# Reading a nanobody interface with a nuclear transport factor 2 family protein

The target is a nuclear transport factor 2 family protein from Dechloromonas agitata, possibly a single domain of it. The site is a mostly helical surface that mixes acidic side chains, histidines and leucines, with loops alongside.

Target sequence: MPDQPTTRFNPEAQSLWDHVTHRWSLARDHDAAAIRPLLHPASVGWDMNSPLPHDREAAVQSVAGDSPRVIEHALKPLSVRVYDHSVGVAHDTYTATRGAEGSGARQITGKWSEVYLGRKGTWLMINVSGKPDVDAERERNP

Starting binder, a nanobody (VHH): QVQLQESGGGLVQPGGSLRLSCAASGTTISNRIMGWYRQAPGKERELVASIYSAGRSYYAESVEGRFTISRDNVKNTLYLQMNSLKPEDTAMYYCRDYKTRSWGQGTQVTVSS

Predicted starting complex, target first:
Amino acid sequence: MPDQPTTRFNPEAQSLWDHVTHRWSLARDHDAAAIRPLLHPASVGWDMNSPLPHDREAAVQSVAGDSPRVIEHALKPLSVRVYDHSVGVAHDTYTATRGAEGSGARQITGKWSEVYLGRKGTWLMINVSGKPDVDAERERNP
Amino acid sequence: QVQLQESGGGLVQPGGSLRLSCAASGTTISNRIMGWYRQAPGKERELVASIYSAGRSYYAESVEGRFTISRDNVKNTLYLQMNSLKPEDTAMYYCRDYKTRSWGQGTQVTVSS
Repeated sequence: MPDQPTTRFNPEAQSLWDHVTHRWSLARDHDAAAIRPLLHPASVGWDMNSPLPHDREAAVQSVAGDSPRVIEHALKPLSVRVYDHSVGVAHDTYTATRGAEGSGARQITGKWSEVYLGRKGTWLMINVSGKPDVDAERERNP
Repeated sequence: QVQLQESGGGLVQPGGSLRLSCAASGTTISNRIMGWYRQAPGKERELVASIYSAGRSYYAESVEGRFTISRDNVKNTLYLQMNSLKPEDTAMYYCRDYKTRSWGQGTQVTVSS
């Protein structure tokens, strides 16, 4: 039996999902230089553990930060929709295992809503908002 | 063991063309999100192009219309066709497999008159 569920999207929604997956892989790898051109200059993000949303530069700096190494991650689509060939909305869960392999590794899961503009066959993020689970705070304060 | 091996770089005059190859072993790259990066001396590494699982591609604005990313599933090889090359394209070029987090060792492209 296959051990991974198959989610079928029409081609346009699949293009969006591939782009979402690509961006999260870049974030996992702390690849801030590759992330920057994927964000609209006026993009807004919001980690809802924070009281205020943040701008593109803050998002890029967050990717470039000295966060613990990500050992592995998993992304699960909950809803992927494309409107008028121009606006993409993805809802997903993102799980990351961080820390040194085999010693103190911690798993963090969050739920995210992401909004993209379609431009010339690709996507540009305009919003990402979400919140890590309550378990993420316990991992930060062992 | 996953290995990515780039080739096809070299010295070329402005306006010329090169095709880079990235042969993969120890993993199958079909339906994989893969990318080409470049790094010029004194500059940060930048993403040049990515190919998605459905065959769609992303291109950095600086190379759109001039470069084409593609893949041959039979040969398990990723390609970057580079046309209308400019001196600003001079860099070490690397391929990347995002699933395994693997990099190749790079191939040098030098564009000069």

Numbering runs sequentially along each chain and follows no antibody scheme. All structures and outcomes here are computed predictions, with none measured in a laboratory. Each mutant is made from the running best, initially the starting design, and compared with it.

## 1. A54S/R101H

Binder A54 in CDR2 hydrogen-bonds through its backbone to target D18. Binder R101 in CDR3 forms a salt bridge with target D29, lies against the like-charged R28 and hydrogen-bonds to the backbone of V70 and I71. What do serine and histidine do here?

Prediction: A large predicted loss, with no reliable placement of the binder. Histidine is short and mostly neutral, so it probably cannot replace arginine's contacts, though this mutant alone cannot separate the substitutions.

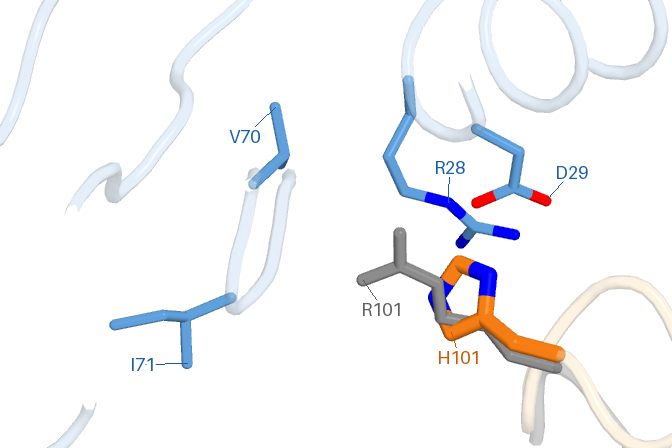
R101H overlaid on the earlier pose near target R28, D29, V70 and I71, with the old side chain gray, the new one orange and target residues blue. These views use one predicted model apiece and draw its polar contacts as dashes; the discussion ignores those that don't recur across predictions.

## 2. Y52H/Y58H

In CDR2, binder Y52 rests against target D18, H19 and H22 and hydrogen-bonds to H19, while binder Y58 touches target L38. How do two histidines compare?

Prediction: The pair is predicted to be very harmful, and no dependable complex emerges. The smaller, more polar rings may cover the helical surface too poorly.

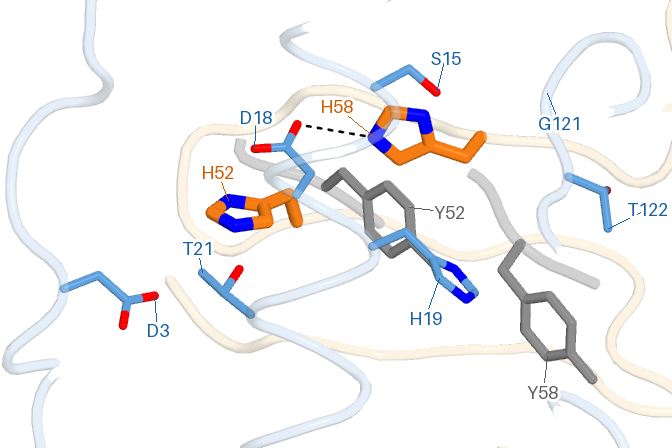
Y52H/Y58H, with target residues including S15, D18, H19 and T21.

## 3. Y98T/R101N

Binder Y98 in CDR3 lies across target H22, S25 and L26, and its backbone hydrogen-bonds to R28. Binder R101 pairs with target D29. What follows when both become small and polar?

Prediction: The predicted effect is strongly negative, leaving the binder's position uncertain. Removing an aromatic surface and a charge together plausibly costs CDR3 much of its hold.

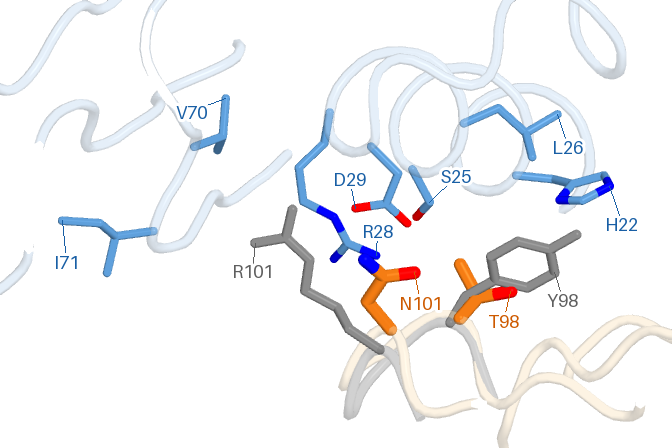
Y98T/R101N overlaid on the earlier pose, with target H22, S25, L26, R28 and D29.

## 4. Y52H/A54V

Binder Y52 covers target D18, H19 and H22, and the backbone of binder A54 bonds to that same D18. What happens with a smaller ring at 52 and a branched side chain at 54?

Prediction: A large predicted loss, without a trustworthy pose. Both mutants containing Y52H fare badly, which casts suspicion on it, although valine could also crowd target D18. The starting design remains the running best.

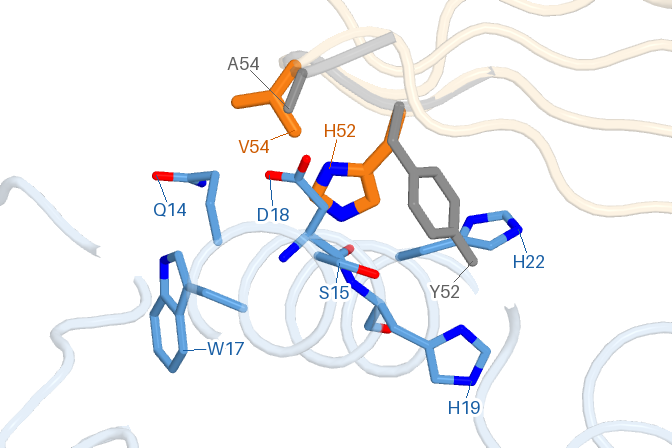
Y52H/A54V overlaid on the earlier pose, with target Q14, D18, H19 and H22.

## 5. A54S/R56N

Binder A54 meets target D18 through its backbone, and binder R56, also in CDR2, leans on target S15. What is the effect of two compact, neutral, polar residues?

Prediction: A large predicted gain, and this mutant becomes the running best. Binder S54 sits against target Q14, and both S54 and N56 hydrogen-bond to target D18. Elsewhere, binder L47 picks up target L26 and binder Y58 picks up target H22, while binder I33 leaves target D18 and binder Y52 leaves target H19.

Short hydrogen-bond donors probably suit the aspartate, though neither substitution can take the credit alone. Since A54S also appears in mutant 1, R101H now looks the likelier cause of that loss.

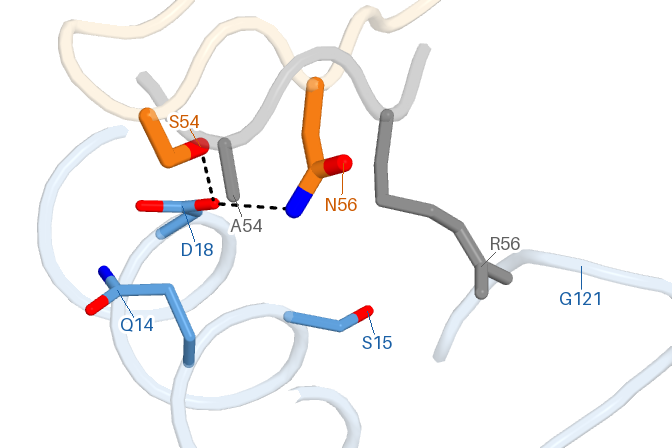
A54S/R56N, with target Q14, S15, D18 and G121.

## 6. S54N/S57A

Binder S54 touches target Q14 and bonds to D18, whereas binder S57 in CDR2 has no lasting target contact. How do asparagine and alanine fare?

Prediction: They are predicted to be very harmful, and the binder has no clear placement. Asparagine may be too large for serine's spot beside the helix, or alanine may alter the loop.

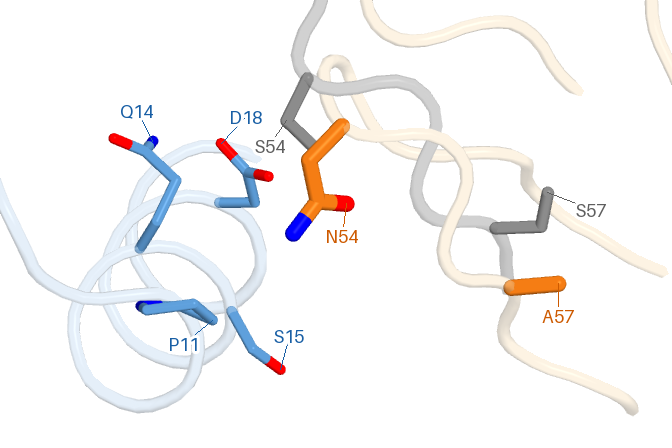
S54N/S57A, with target P11, Q14, S15 and D18.

## 7. N56R/R101T

Binder N56 bonds to target D18. Binder R101 now pairs with target D29 and bonds to the V70 backbone, close to the positive R28 and R69. What if arginine returns at 56 and gives way to threonine at 101?

Prediction: The predicted effect is strongly negative, with no credible pose. Any relief from charge repulsion seems outweighed by giving up contacts with two target aspartates.

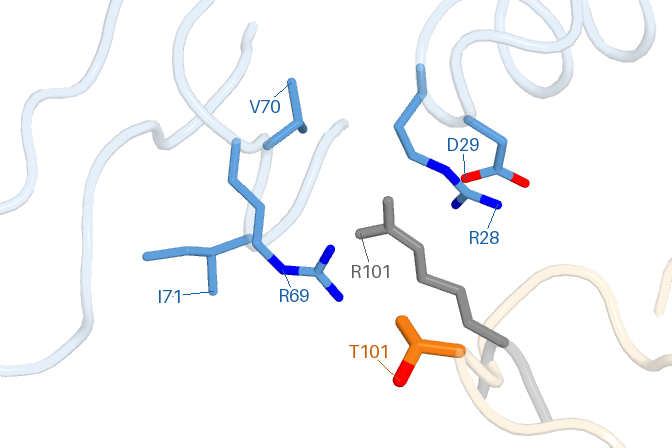
R101T overlaid on the earlier pose, with target R28, D29, R69, V70 and I71.

## 8. S50D/R101I

Binder S50 in CDR2 touches and hydrogen-bonds to target H22, while binder R101 bridges to target D29. What comes of an acid at 50 and a hydrophobic residue at 101?

Prediction: A large predicted loss, with the interface unresolved. Isoleucine cannot form a salt bridge, and both substitutions make the binder more negative, which probably suits this aspartate-bearing site poorly.

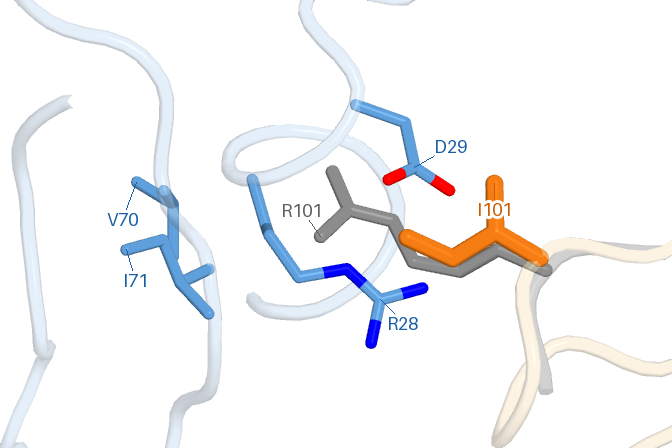
R101I overlaid on the earlier pose, with target R28, D29, V70 and I71.

## 9. N31I/N56M

Binder N31 in CDR1 makes no consistent target contact, and binder N56 bonds to target D18. What happens when both turn hydrophobic?

Prediction: This is predicted to be very harmful, and no convincing arrangement appears. Methionine's side chain cannot donate a hydrogen bond to the aspartate, a plausible cause, although N31I may contribute.

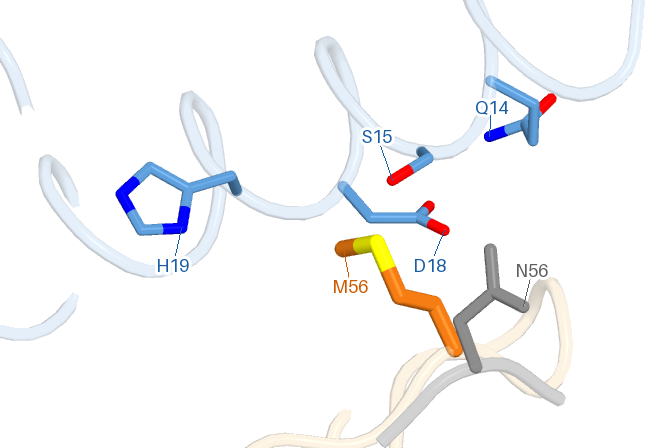
N56M overlaid on the earlier pose, with target Q14, S15, D18 and H19.

## 10. S30G/Y98A

Binder S30 in CDR1 has no regular target partner. Binder Y98 rests on target S25 and L26, with a backbone bond to R28. What does trimming both side chains do?

Prediction: The result is a large predicted loss and an uncertain pose. Alanine can still offer a backbone bond, so the missing ring is a likelier explanation, perhaps alongside added flexibility from glycine.

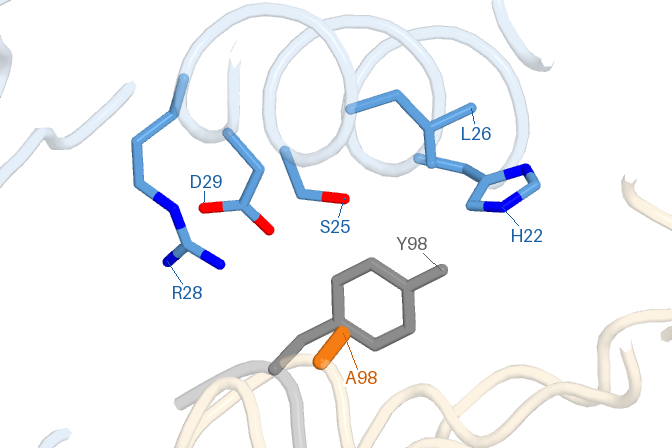
Y98A, with target H22, S25, L26, R28 and D29.

## 11. Y52R/R101K

Binder Y52 now lies against target D18 and H22 and hydrogen-bonds to H22. Binder R101 engages target R28, D29 and V70. How do arginine at 52 and lysine at 101 compare?

Prediction: The predicted effect is strongly negative, and new contacts cannot be assigned reliably. Positive charge alone appears insufficient: lysine lacks arginine's broad array of donors, and arginine lacks tyrosine's ring. Either difference could matter.

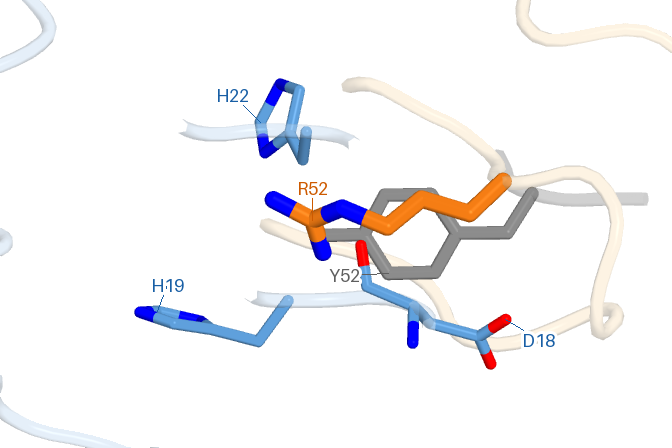
Y52R overlaid on the earlier pose, with target D18, H19 and H22.

## 12. Y98F/R101L

Binder Y98 contacts target S25, L26 and R28, and binder R101 makes polar links to target D29 and V70. What if both stay bulky but become nonpolar?

Prediction: A large predicted loss, with no settled placement. Leucine's inability to make arginine's polar links could explain it, so whether the tyrosine hydroxyl matters remains open.

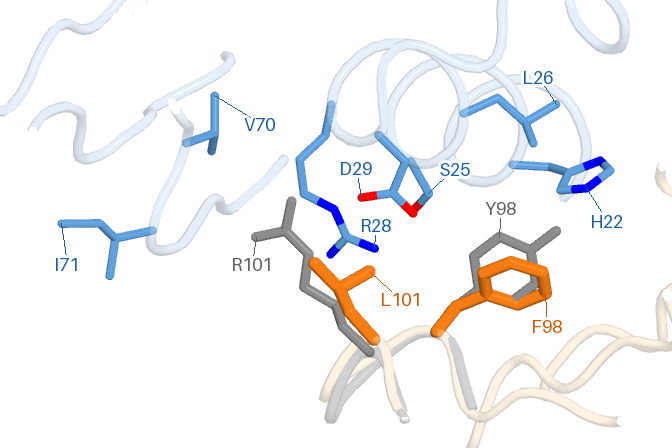
Y98F/R101L overlaid on the earlier pose, with target S25, L26, R28, D29 and V70.

## 13. S30E/Y52G

Binder S30 has no stable contact, while binder Y52 covers target D18 and H22. What do glutamate and glycine bring?

Prediction: Together they are predicted to be very harmful, yielding no dependable complex. Glycine probably leaves a gap over the helix, and the added negative charge may also count. Mutant 5 is still the running best.

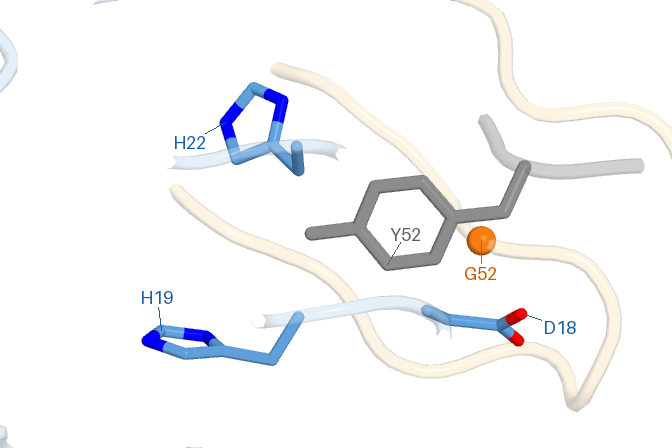
Y52G, with target D18, H19 and H22.

## 14. R32N/S57T

Neither binder R32 in CDR1 nor binder S57 in CDR2 keeps in contact with the target. What follows from asparagine and threonine here?

Prediction: The predicted effect is positive, and both substitutions join the running best. Binder N32 still has no persistent contact, binder T57 only grazes target G121, and binder Y98 regains contact with target H22. The substituted residues' contacts do not explain the gain; an indirect effect on loop shape is possible.

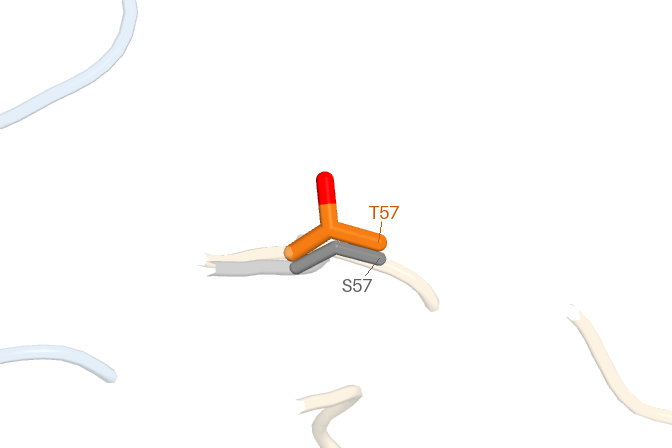
S57T, with no target residue close enough to be drawn.

## 15. N56G/T57S

Binder N56 hydrogen-bonds to target D18, and binder T57 just brushes target G121. What happens when both shrink?

Prediction: A predicted loss, though milder than the earlier ones. Binder G56 hardly reaches target D18, and binder S57 makes no lasting contact. The missing hydrogen bond is a likely cause, but undoing S57T may also play a part.

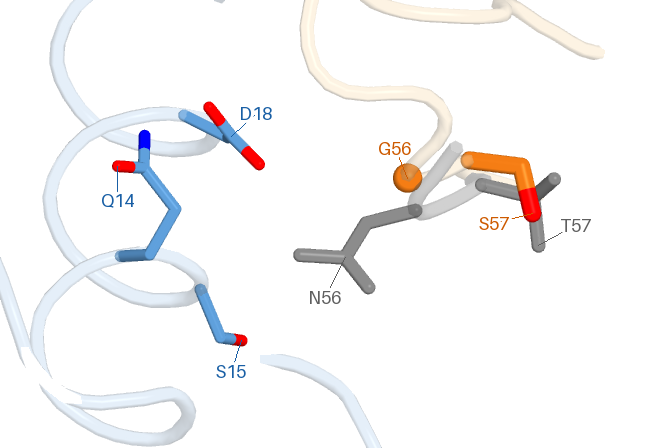
N56G/T57S, with target Q14, S15 and D18.

## 16. Y52N/N56A

Binder Y52 sits against target D18 and H22, bonding to the latter, and binder N56 bonds to target D18. How do asparagine at 52 and alanine at 56 fare?

Prediction: The predicted effect is strongly negative, and the binder cannot be placed with confidence. CDR2 gives up a ring and a donor beside the same helix, probably leaving too little to hold it there.

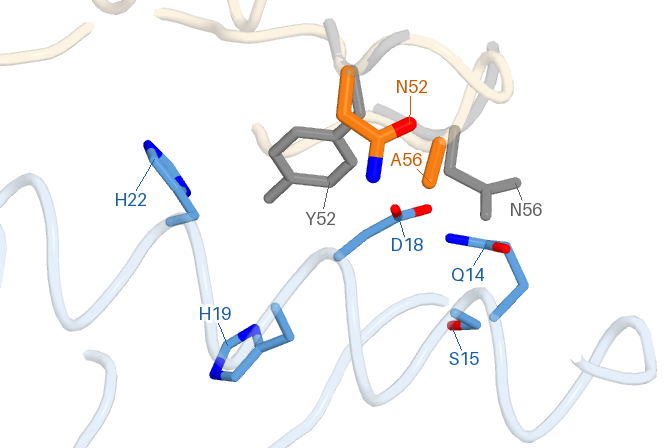
Y52N/N56A overlaid on the earlier pose, with target Q14, S15, D18, H19 and H22.

## 17. I33F/N56E

Binder I33 in CDR1 nestles against target T21 and H22, while binder N56 bonds to target D18. What do phenylalanine and glutamate do?

Prediction: A large predicted loss, with no reliable pose. The ring may be too bulky for isoleucine's space, and glutamate may repel the target aspartate. These effects cannot be separated here.

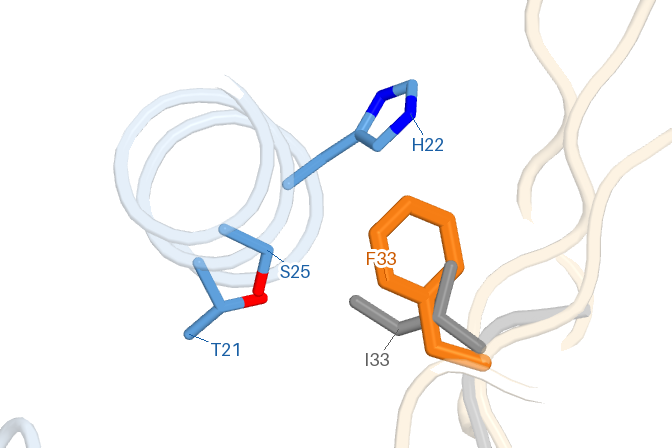
I33F overlaid on the earlier pose, with target T21, H22 and S25.

## 18. S50D/N56D

Binder S50 hydrogen-bonds to target H22, and binder N56 to target D18. What is the effect of aspartate at both positions?

Prediction: The pair is predicted to be very harmful, leaving the complex ill-defined. Aspartate resembles asparagine in shape but trades its donor for a negative charge, which probably repels target D18. S50D, also present in mutant 8, may add to the loss.

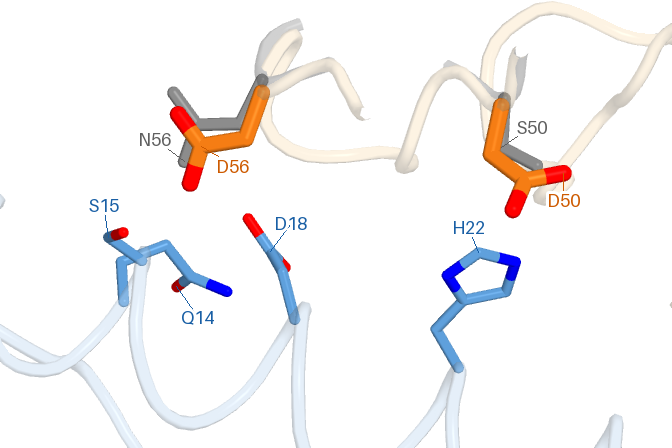
S50D/N56D overlaid on the earlier pose, with target Q14, S15, D18 and H22.

## What this target wants from a binder

The overall best is mutant 14, carrying R32N/A54S/R56N/S57T. It represents a large predicted gain over the start, and its interface is modelled with moderate confidence.

Final sequence: QVQLQESGGGLVQPGGSLRLSCAASGTTISNNIMGWYRQAPGKERELVASIYSSGNTYYAESVEGRFTISRDNVKNTLYLQMNSLKPEDTAMYYCRDYKTRSWGQGTQVTVSS

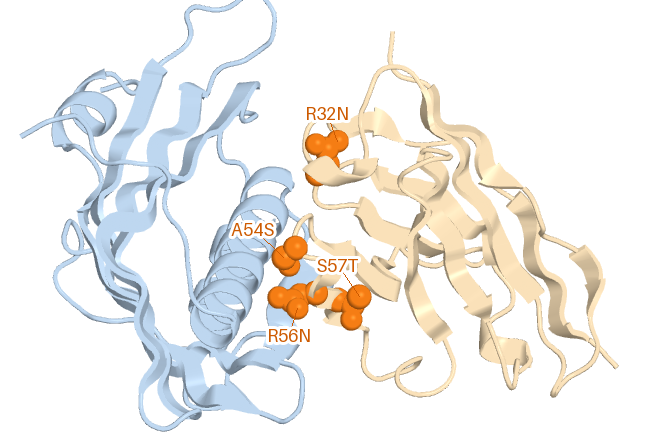
The whole final complex, with the target pale blue, the binder pale orange and the side chains that differ from the start as orange spheres.

The predictions favor compact, neutral hydrogen-bond donors around target D18, supplied by binder S54 and N56. Around target H22, they favor the tyrosines at binder positions 52, 58 and 98, together with the aliphatic I33 and the small, polar S50. Binder Y58 and Y98 also cover target L38 and L26, respectively.

At target D29, the favored partner is arginine. Binder R96 and R101 both form salt bridges despite the nearby target R28, and R101 also reaches the backbone of target V70. The framework contributes as well, with binder Y37 bonding to target D31 and binder L47 resting on target L26 and A34, although binder positions 37, 47 and 96 are never varied. Binder N32 and T57 are favored as a pair, for unclear reasons.

Because substitutions always come in pairs, advice on any single position is an inference. With that limit, the predictions argue against replacing binder R101, shrinking the interface tyrosines, enlarging I33 or S54, removing the donor at 56, or placing acids at 50 and 56.